# A minibinder on the surface of a STAS domain

The target is a STAS domain-containing protein, shown here by a sequence that may be just one of its domains. The site combines helical surfaces with adjoining loops and presents nonpolar side chains, charged groups and exposed backbone. Its designed partner is a minibinder of 66 residues with three helices.

Target sequence: MAAIALPENLDLKAAAPLKAALVERRGAAIEIEADKVRRLGGLCLQVLLAGRKAWEQDGQVFSIKGPSEAFVETIRLFGAEGALLSAEFQGAES

Starting binder: SDNDEKAWKVIKKMLLKIAKEFGLDYEEAKKRIKKLWEKKKGSFDSSKPPEEIAAEFHQKTGILIQ

A model of the two together, with the target as the first chain:
């Protein structure tokens, strides 16, 4: 199982490294540690959404762990809780 | 203002694009972001092009529309 610890500031500059980190870890279940995020930018949000879609296509678990309040707030503002937080809940298996 | 209305249209266009691409709930997102936009729009420089006002909205609120 792979893991990525998200930095505090997921702004425009963070998008390319985040995408690279996901590409490097594709092929296994992944845990995205979002507990330290203070700002989630839309480009990084799109990278995470694309990543979730890729893991879903692979039949692999993509889960968001411990999302910070700032992370959740942005996710909800874009109506993305079903796409990203559901992936986390799917990985938790009900 | 007219530039404010145009800026909101820019924000909506980007939101719709993202929502279609990733299967997001556009109507809920539009409603939630509209509330924030209405609260904050008076703090932006409305003499700027609508695209710059939309970028400033992102900068001041942490909501990124790119």

All structures and binding outcomes here come from computed models of the complex, not from measurement. Each mutant carries swaps in the binder and is compared with the template, meaning the best design so far.

At the start, binder L15, L24, A29, I33 and I63 gather around target F78. On one flank, binder I18 meets target Q46, and binder F22 covers target L49 and A50. On the other, binder R32 reaches target R76, L77 and E81.

## The surface around target L77 and F78

With I18V+I33V, the predicted association with the target seems to deteriorate. In the template, I18 of helix 1 lies against target Q46, and I33 of helix 2 against target L77 and F78. Each valine is one carbon smaller, and the mutant cannot be placed reliably. Looser packing is plausible, although the two swaps cannot be judged separately. Both isoleucines stay.

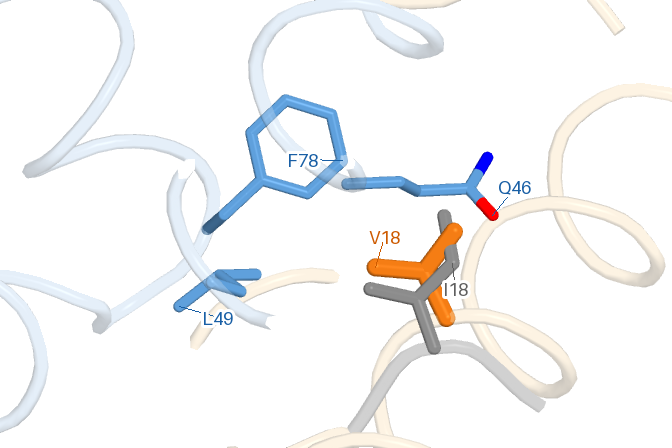
I18V near target Q46, L49 and F78, with the old side chain in gray, the new one in orange and target residues in blue. Dashes in these pictures mark polar contacts in a single prediction; only those that persist from model to model count as bonds in the text.

If A29M goes ahead, the template is expected to be outperformed as a binder. This helix 2 position touches target F78 before and after the swap, while binder L24 loses its contact with that ring. The long, flexible methionine probably fills space that alanine's methyl group leaves open. A29M is carried forward.

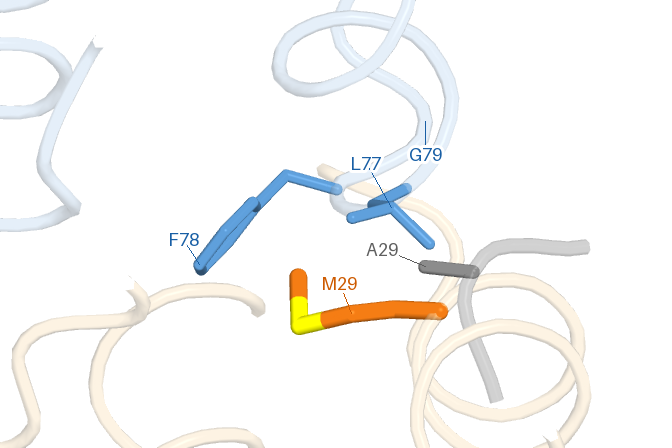
A29M beside target L77, F78 and G79.

It seems from the prediction that the R32Y mutant binds less strongly than the template. From helix 2, arginine hydrogen-bonds to the backbone of target R76, leans on L77 and forms a salt bridge with E81. Tyrosine yields no dependable arrangement, perhaps because a rigid, neutral ring cannot reproduce that combination. R32 stays.

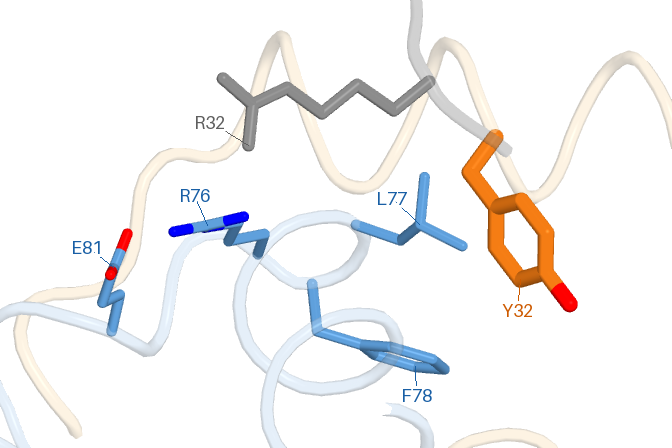
R32Y with target R76, L77, F78 and E81.

## Target G42, Q46 and the margins of F78

With H58W, the modelled association seems to hold. Histidine in helix 3 has no persistent partner, whereas tryptophan reaches target G42, Q46 and F78. The binder shifts, bringing its I65 against target E73 and T74. In exchange, binder I18 leaves target F78, binder F22 leaves target Q46, and binder G62 loses a backbone hydrogen bond to target G42. Gains and losses appear to cancel, and the swap is not adopted.

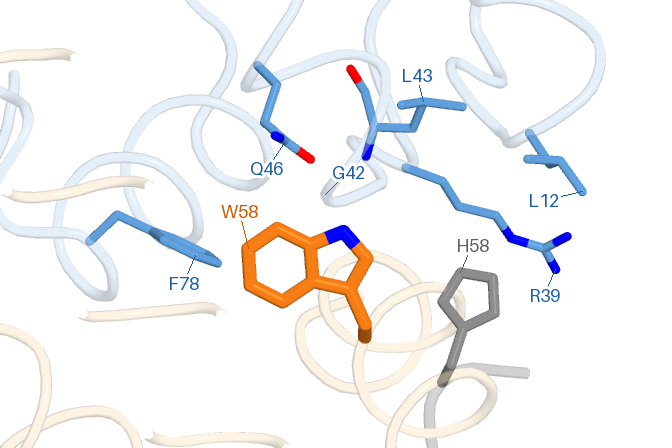
H58W among target L12, R39, G42, L43, Q46 and F78.

If L15V goes ahead, the template is predicted to be much the better binder. L15, in helix 1, only grazes target F78, yet the valine mutant has no reliable placement. So faint a contact does not explain the loss. Valine is shorter and less suited to helices, so it may weaken the binder's own structure. Leucine is retained.

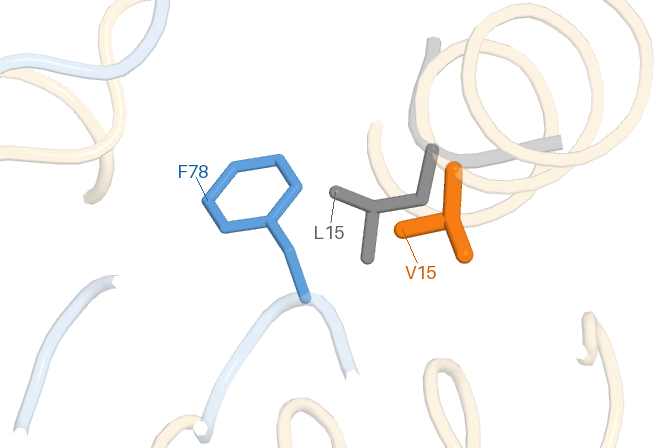
L15V beside target F78.

It seems that the L15M mutant binds about as strongly as the template in the model. Methionine makes no lasting target contact, which suggests that leucine's light touch on target F78 is dispensable. A long, helix-compatible side chain may be what matters here. The template is unchanged.

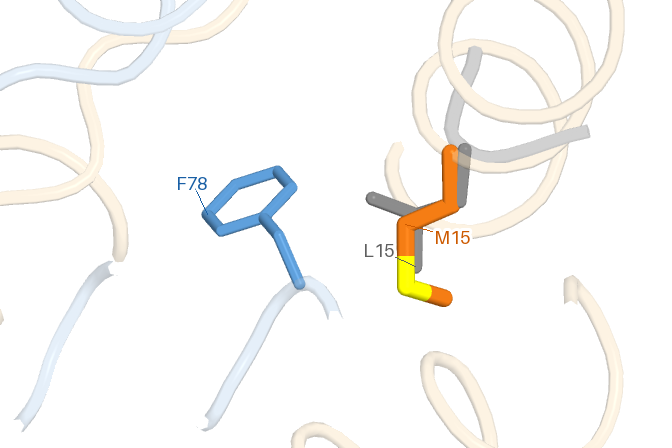
L15M beside target F78.

With L24R, the predicted association seems to deteriorate sharply. L24 sits in the loop after helix 1 and rests on target A80; with arginine, no convincing complex emerges. A charged group is probably hard to accommodate against this small nonpolar patch, and the swap is dropped.

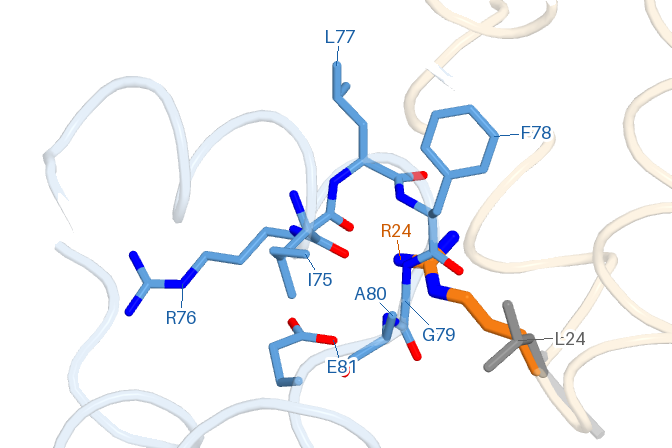
L24R laid onto the earlier design's pose, near target F78, G79, A80 and E81.

## The target loop from R39 to G42

If H58F+I63E goes ahead, the template is expected to be outperformed by a wide margin. Where histidine had no regular contact, F58 lies against target G42, Q46 and F78, and its backbone hydrogen-bonds to that of G42. Position 63, also in helix 3, moves from target F78 to R39. Glutamate suits that positive neighbor, although the model shows packing and no salt bridge.

The binder settles differently. Its Q59 meets target L12, its T61 meets target F78 as its I18 withdraws, and its G62 transfers a backbone hydrogen bond from target G42 to L40. A closer fit along the loop may explain the gain, but neither swap can take the credit alone. Both enter the template.

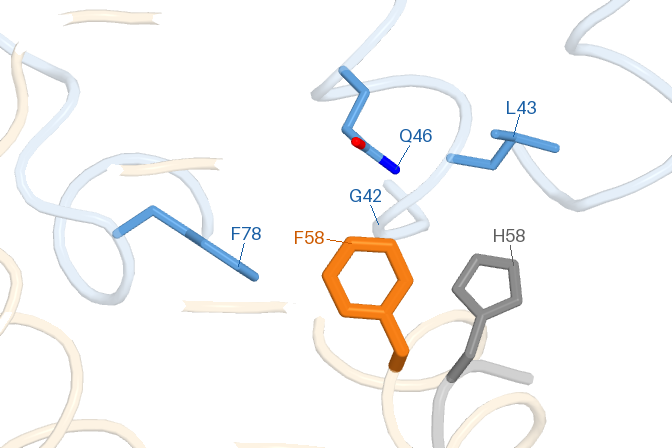
H58F with target G42, L43, Q46 and F78, the old binder laid onto the new pose.

## The flanks at target R76 and L49

It seems from the model that the R32T mutant binds far less strongly than the template. No trustworthy pose is found. Threonine is neutral and probably too short to replace arginine's contacts with target R76, L77 and E81. The swap is set aside.

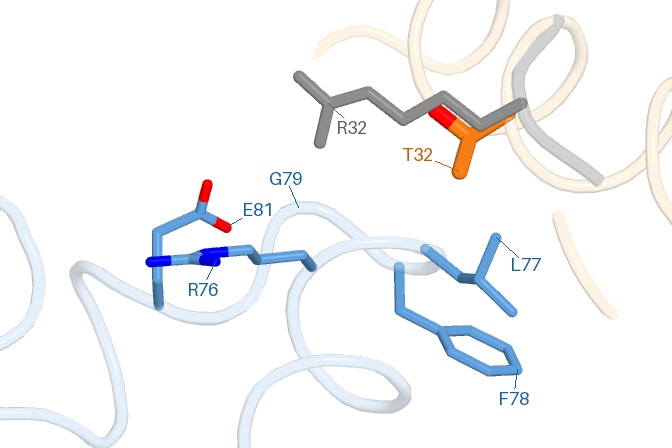
R32T laid onto the earlier design's pose, near target R76, L77 and E81.

With R32K, the computed association seems to deteriorate severely. Lysine preserves the positive charge that pairs with target E81, yet the mutant finds no dependable placement. Charge alone thus appears insufficient. Arginine's longer reach and flat guanidinium group may be needed to bond with the backbone of target R76 while covering L77. R32 remains.

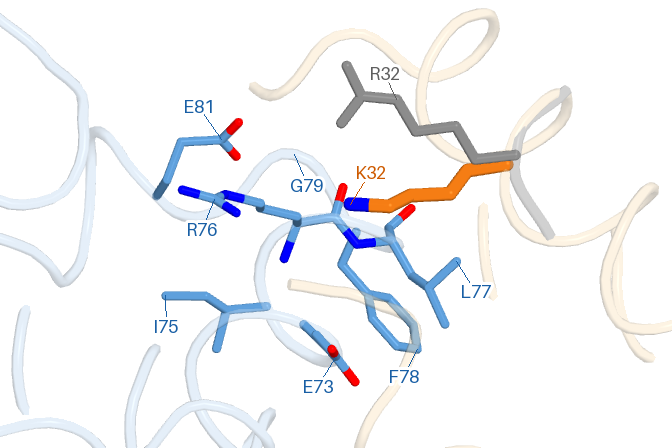
R32K superposed on the earlier design's pose, with target R76, L77, F78 and E81.

If F22L+E63L goes ahead, the template is predicted to be the better binder by far. F22, in helix 1, spans target L49, A50 and K53, while leucine touches Q46 and L49. Position 63 leaves target R39 for T74, L77 and F78, and makes a backbone hydrogen bond with G42.

As the binder shifts, its R32 gains packing against target R76 and its Q66 against target L12. However, binder F58 loses both its packing and its hydrogen bond at target G42, and the backbone of binder E21 loses its bond to target K53. The smaller residue at 22, the nonpolar one at 63, or both may draw the binder into a poorer fit. Neither is kept.

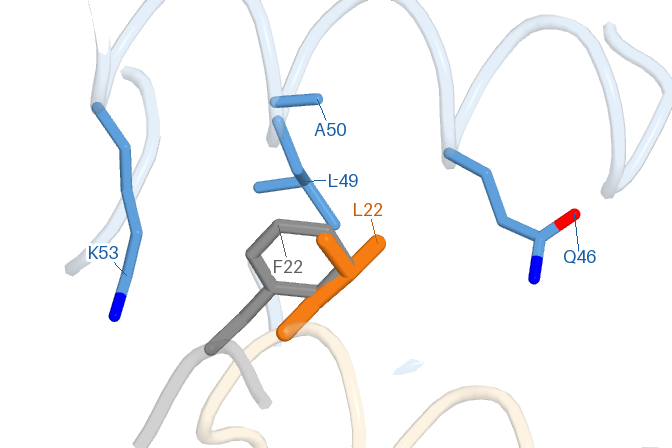
F22L facing target Q46, L49, A50 and K53.

## The side chains enclosing target F78

It seems that the M29L mutant binds much less strongly than the template, as modelled. Methionine lies against target F78, whereas the leucine mutant cannot be positioned with confidence. Both residues are nonpolar and similar in size, so leucine's shorter, forked shape is the likely difficulty. M29 stays.

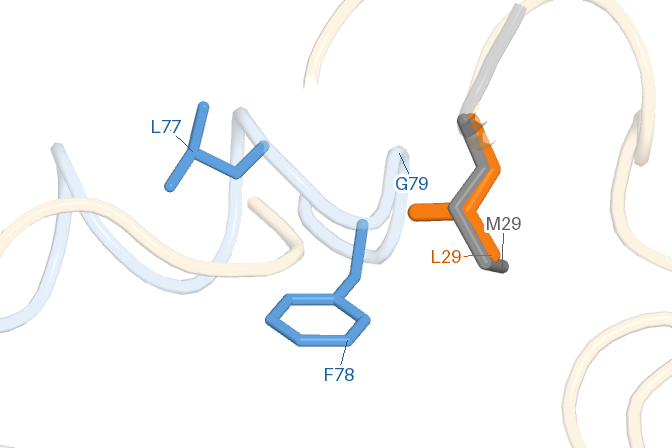
M29L laid onto the earlier design's pose, beside target L77, F78 and G79.

With F58W, the predicted association seems to deteriorate greatly. Tryptophan keeps phenylalanine's contacts with target G42, Q46 and F78, and adds hydrogen bonds to Q46 and the G42 backbone. These contacts do not account for the result, though the larger ring might strain the fit. The template keeps F58.

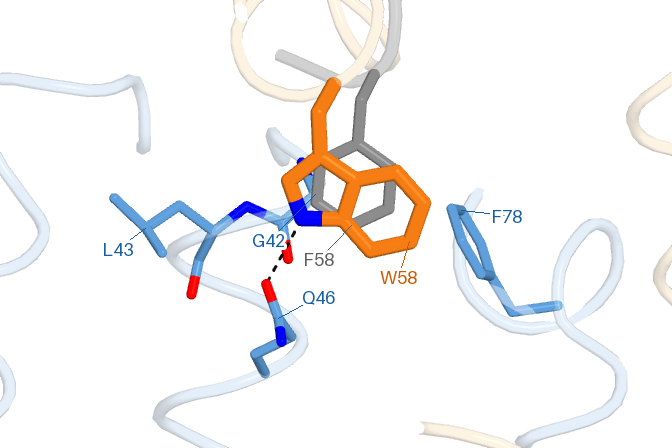
F58W among target G42, L43, Q46 and F78.

If L15V goes ahead in this newer background, the template is expected to remain the better binder. Leucine now rests on target F78, and valine fails to maintain that contact. Binder L36 and T61 pick up target L77, while binder E63 loses target R39. As before, the shorter residue may support the helices less well, and it is not adopted.

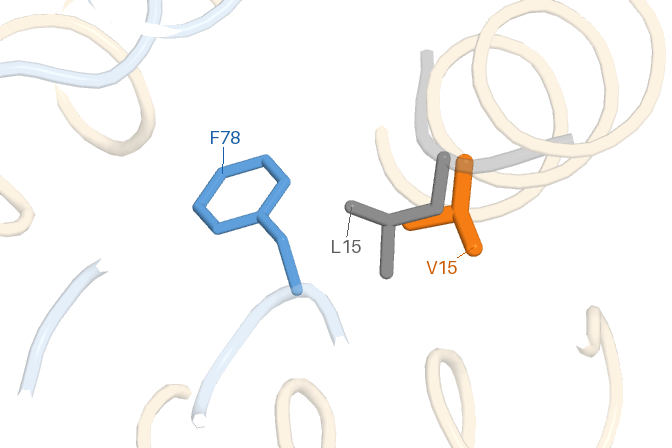
L15V and the ring of target F78.

It seems from the prediction that the M29I mutant binds less strongly than the template. Isoleucine still touches target F78, and binder Q59 gains packing against target L43 and a hydrogen bond to its backbone. The contacts leave the decline unexplained, but a preference for a long, unbranched chain would fit the alanine, leucine and isoleucine results alike. Methionine is retained.

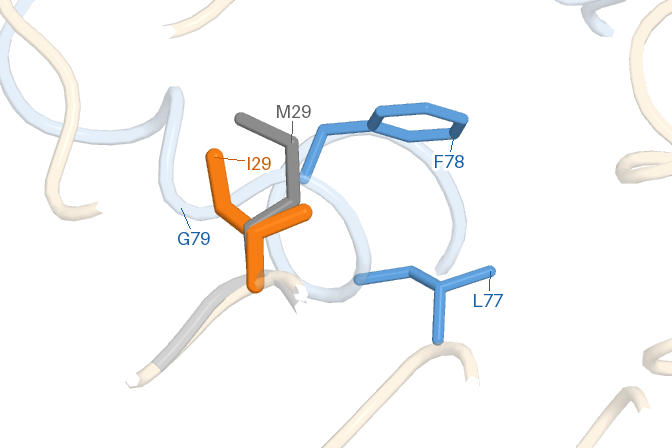
M29I beside target L77, F78 and G79.

With T61V, the modelled association seems to improve greatly. Both residues contact target F78 from helix 3, but valine has a methyl group in place of threonine's hydroxyl. This probably avoids the cost of burying a polar group against the ring while preserving shape. The gain comes even though binder R32 loses its salt bridge to target E81. T61V joins the template.

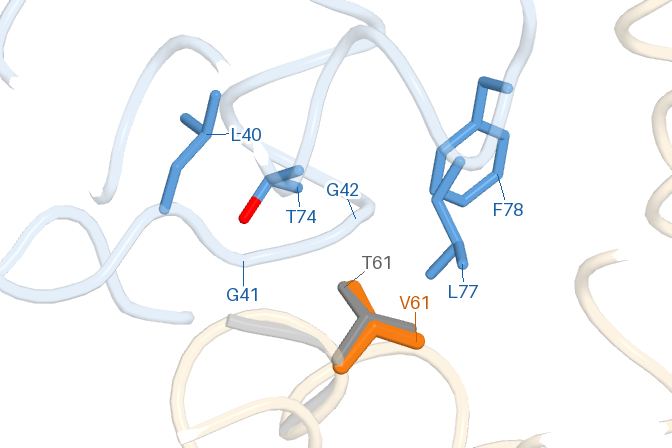
T61V with target L40, G41, G42, T74, L77 and F78.

## Binder helix 2 along target L77

If L36F goes ahead, the template is predicted to be the better binder. Leucine only brushes target L77, while phenylalanine rests against it. Binder R32 regains its salt bridge to target E81 and binder V61 reaches target G41, but binder E63 parts from target R39. The added bulk may disturb the fit at the target loop. L36 stays.

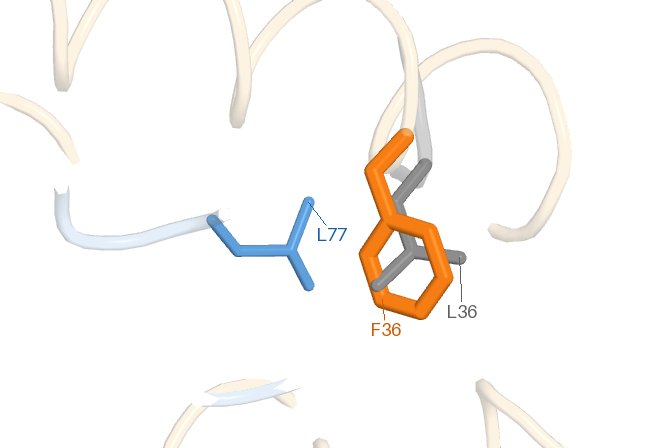
L36F beside target L77.

It seems that the R32M+I33F mutant binds far less strongly than the template in the model. In the template, R32 bonds to the backbone of target R76 and touches L77, while I33 covers target L77 and F78. The mutant has no credible placement. Methionine's side chain cannot donate that hydrogen bond, and phenylalanine may crowd the surface, but their effects cannot be separated. Neither swap is kept.

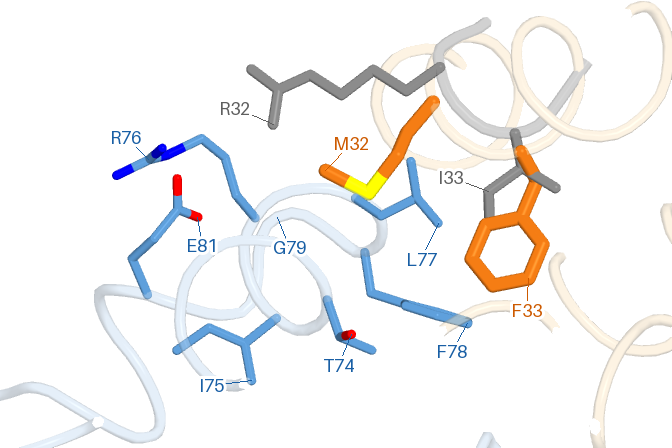
R32M+I33F laid onto the earlier design's pose, near target R76, L77, F78 and E81.

## The interface as a whole

The best design carries A29M+H58F+T61V+I63E. Its interface is modelled with confidence, and it is predicted to bind far better than the starting design.

Final binder: SDNDEKAWKVIKKMLLKIAKEFGLDYEEMKKRIKKLWEKKKGSFDSSKPPEEIAAEFFQKVGELIQ

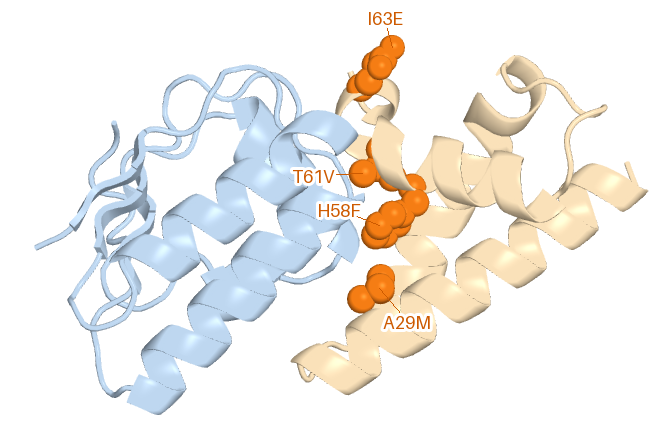
The whole final complex, with the target in pale blue, the binder in pale orange and side chains that differ from the start as orange spheres.

The predictions favor a closely fitted, nonpolar enclosure for target F78, built from binder L15, M29, I33, F58 and V61. Position 29 does best with unbranched methionine, 61 with valine over threonine, and 58 with phenylalanine over tryptophan when E63 is present. Position 15 accepts leucine or, in the background tested, methionine. At the target loop, the favored arrangement has backbone hydrogen bonds from binder F58 and G62 to target G42 and L40, with binder E63 beside target R39.

On the flanks, the predictions favor arginine at binder position 32, apparently more for its shape and its bond to the target R76 backbone than for a salt bridge. They also favor nonpolar L24 against target A80. Binder I18, F22 and I33 are best left in place, although the evidence for them comes only from paired swaps.

The models disfavor valine at binder position 15, arginine at 24, branched chains at 29, even conservative lysine at 32, and extra aromatic bulk at 36 or 58. On this surface, added contacts do not by themselves bring stronger predicted binding, and the shape of each side chain appears to matter more.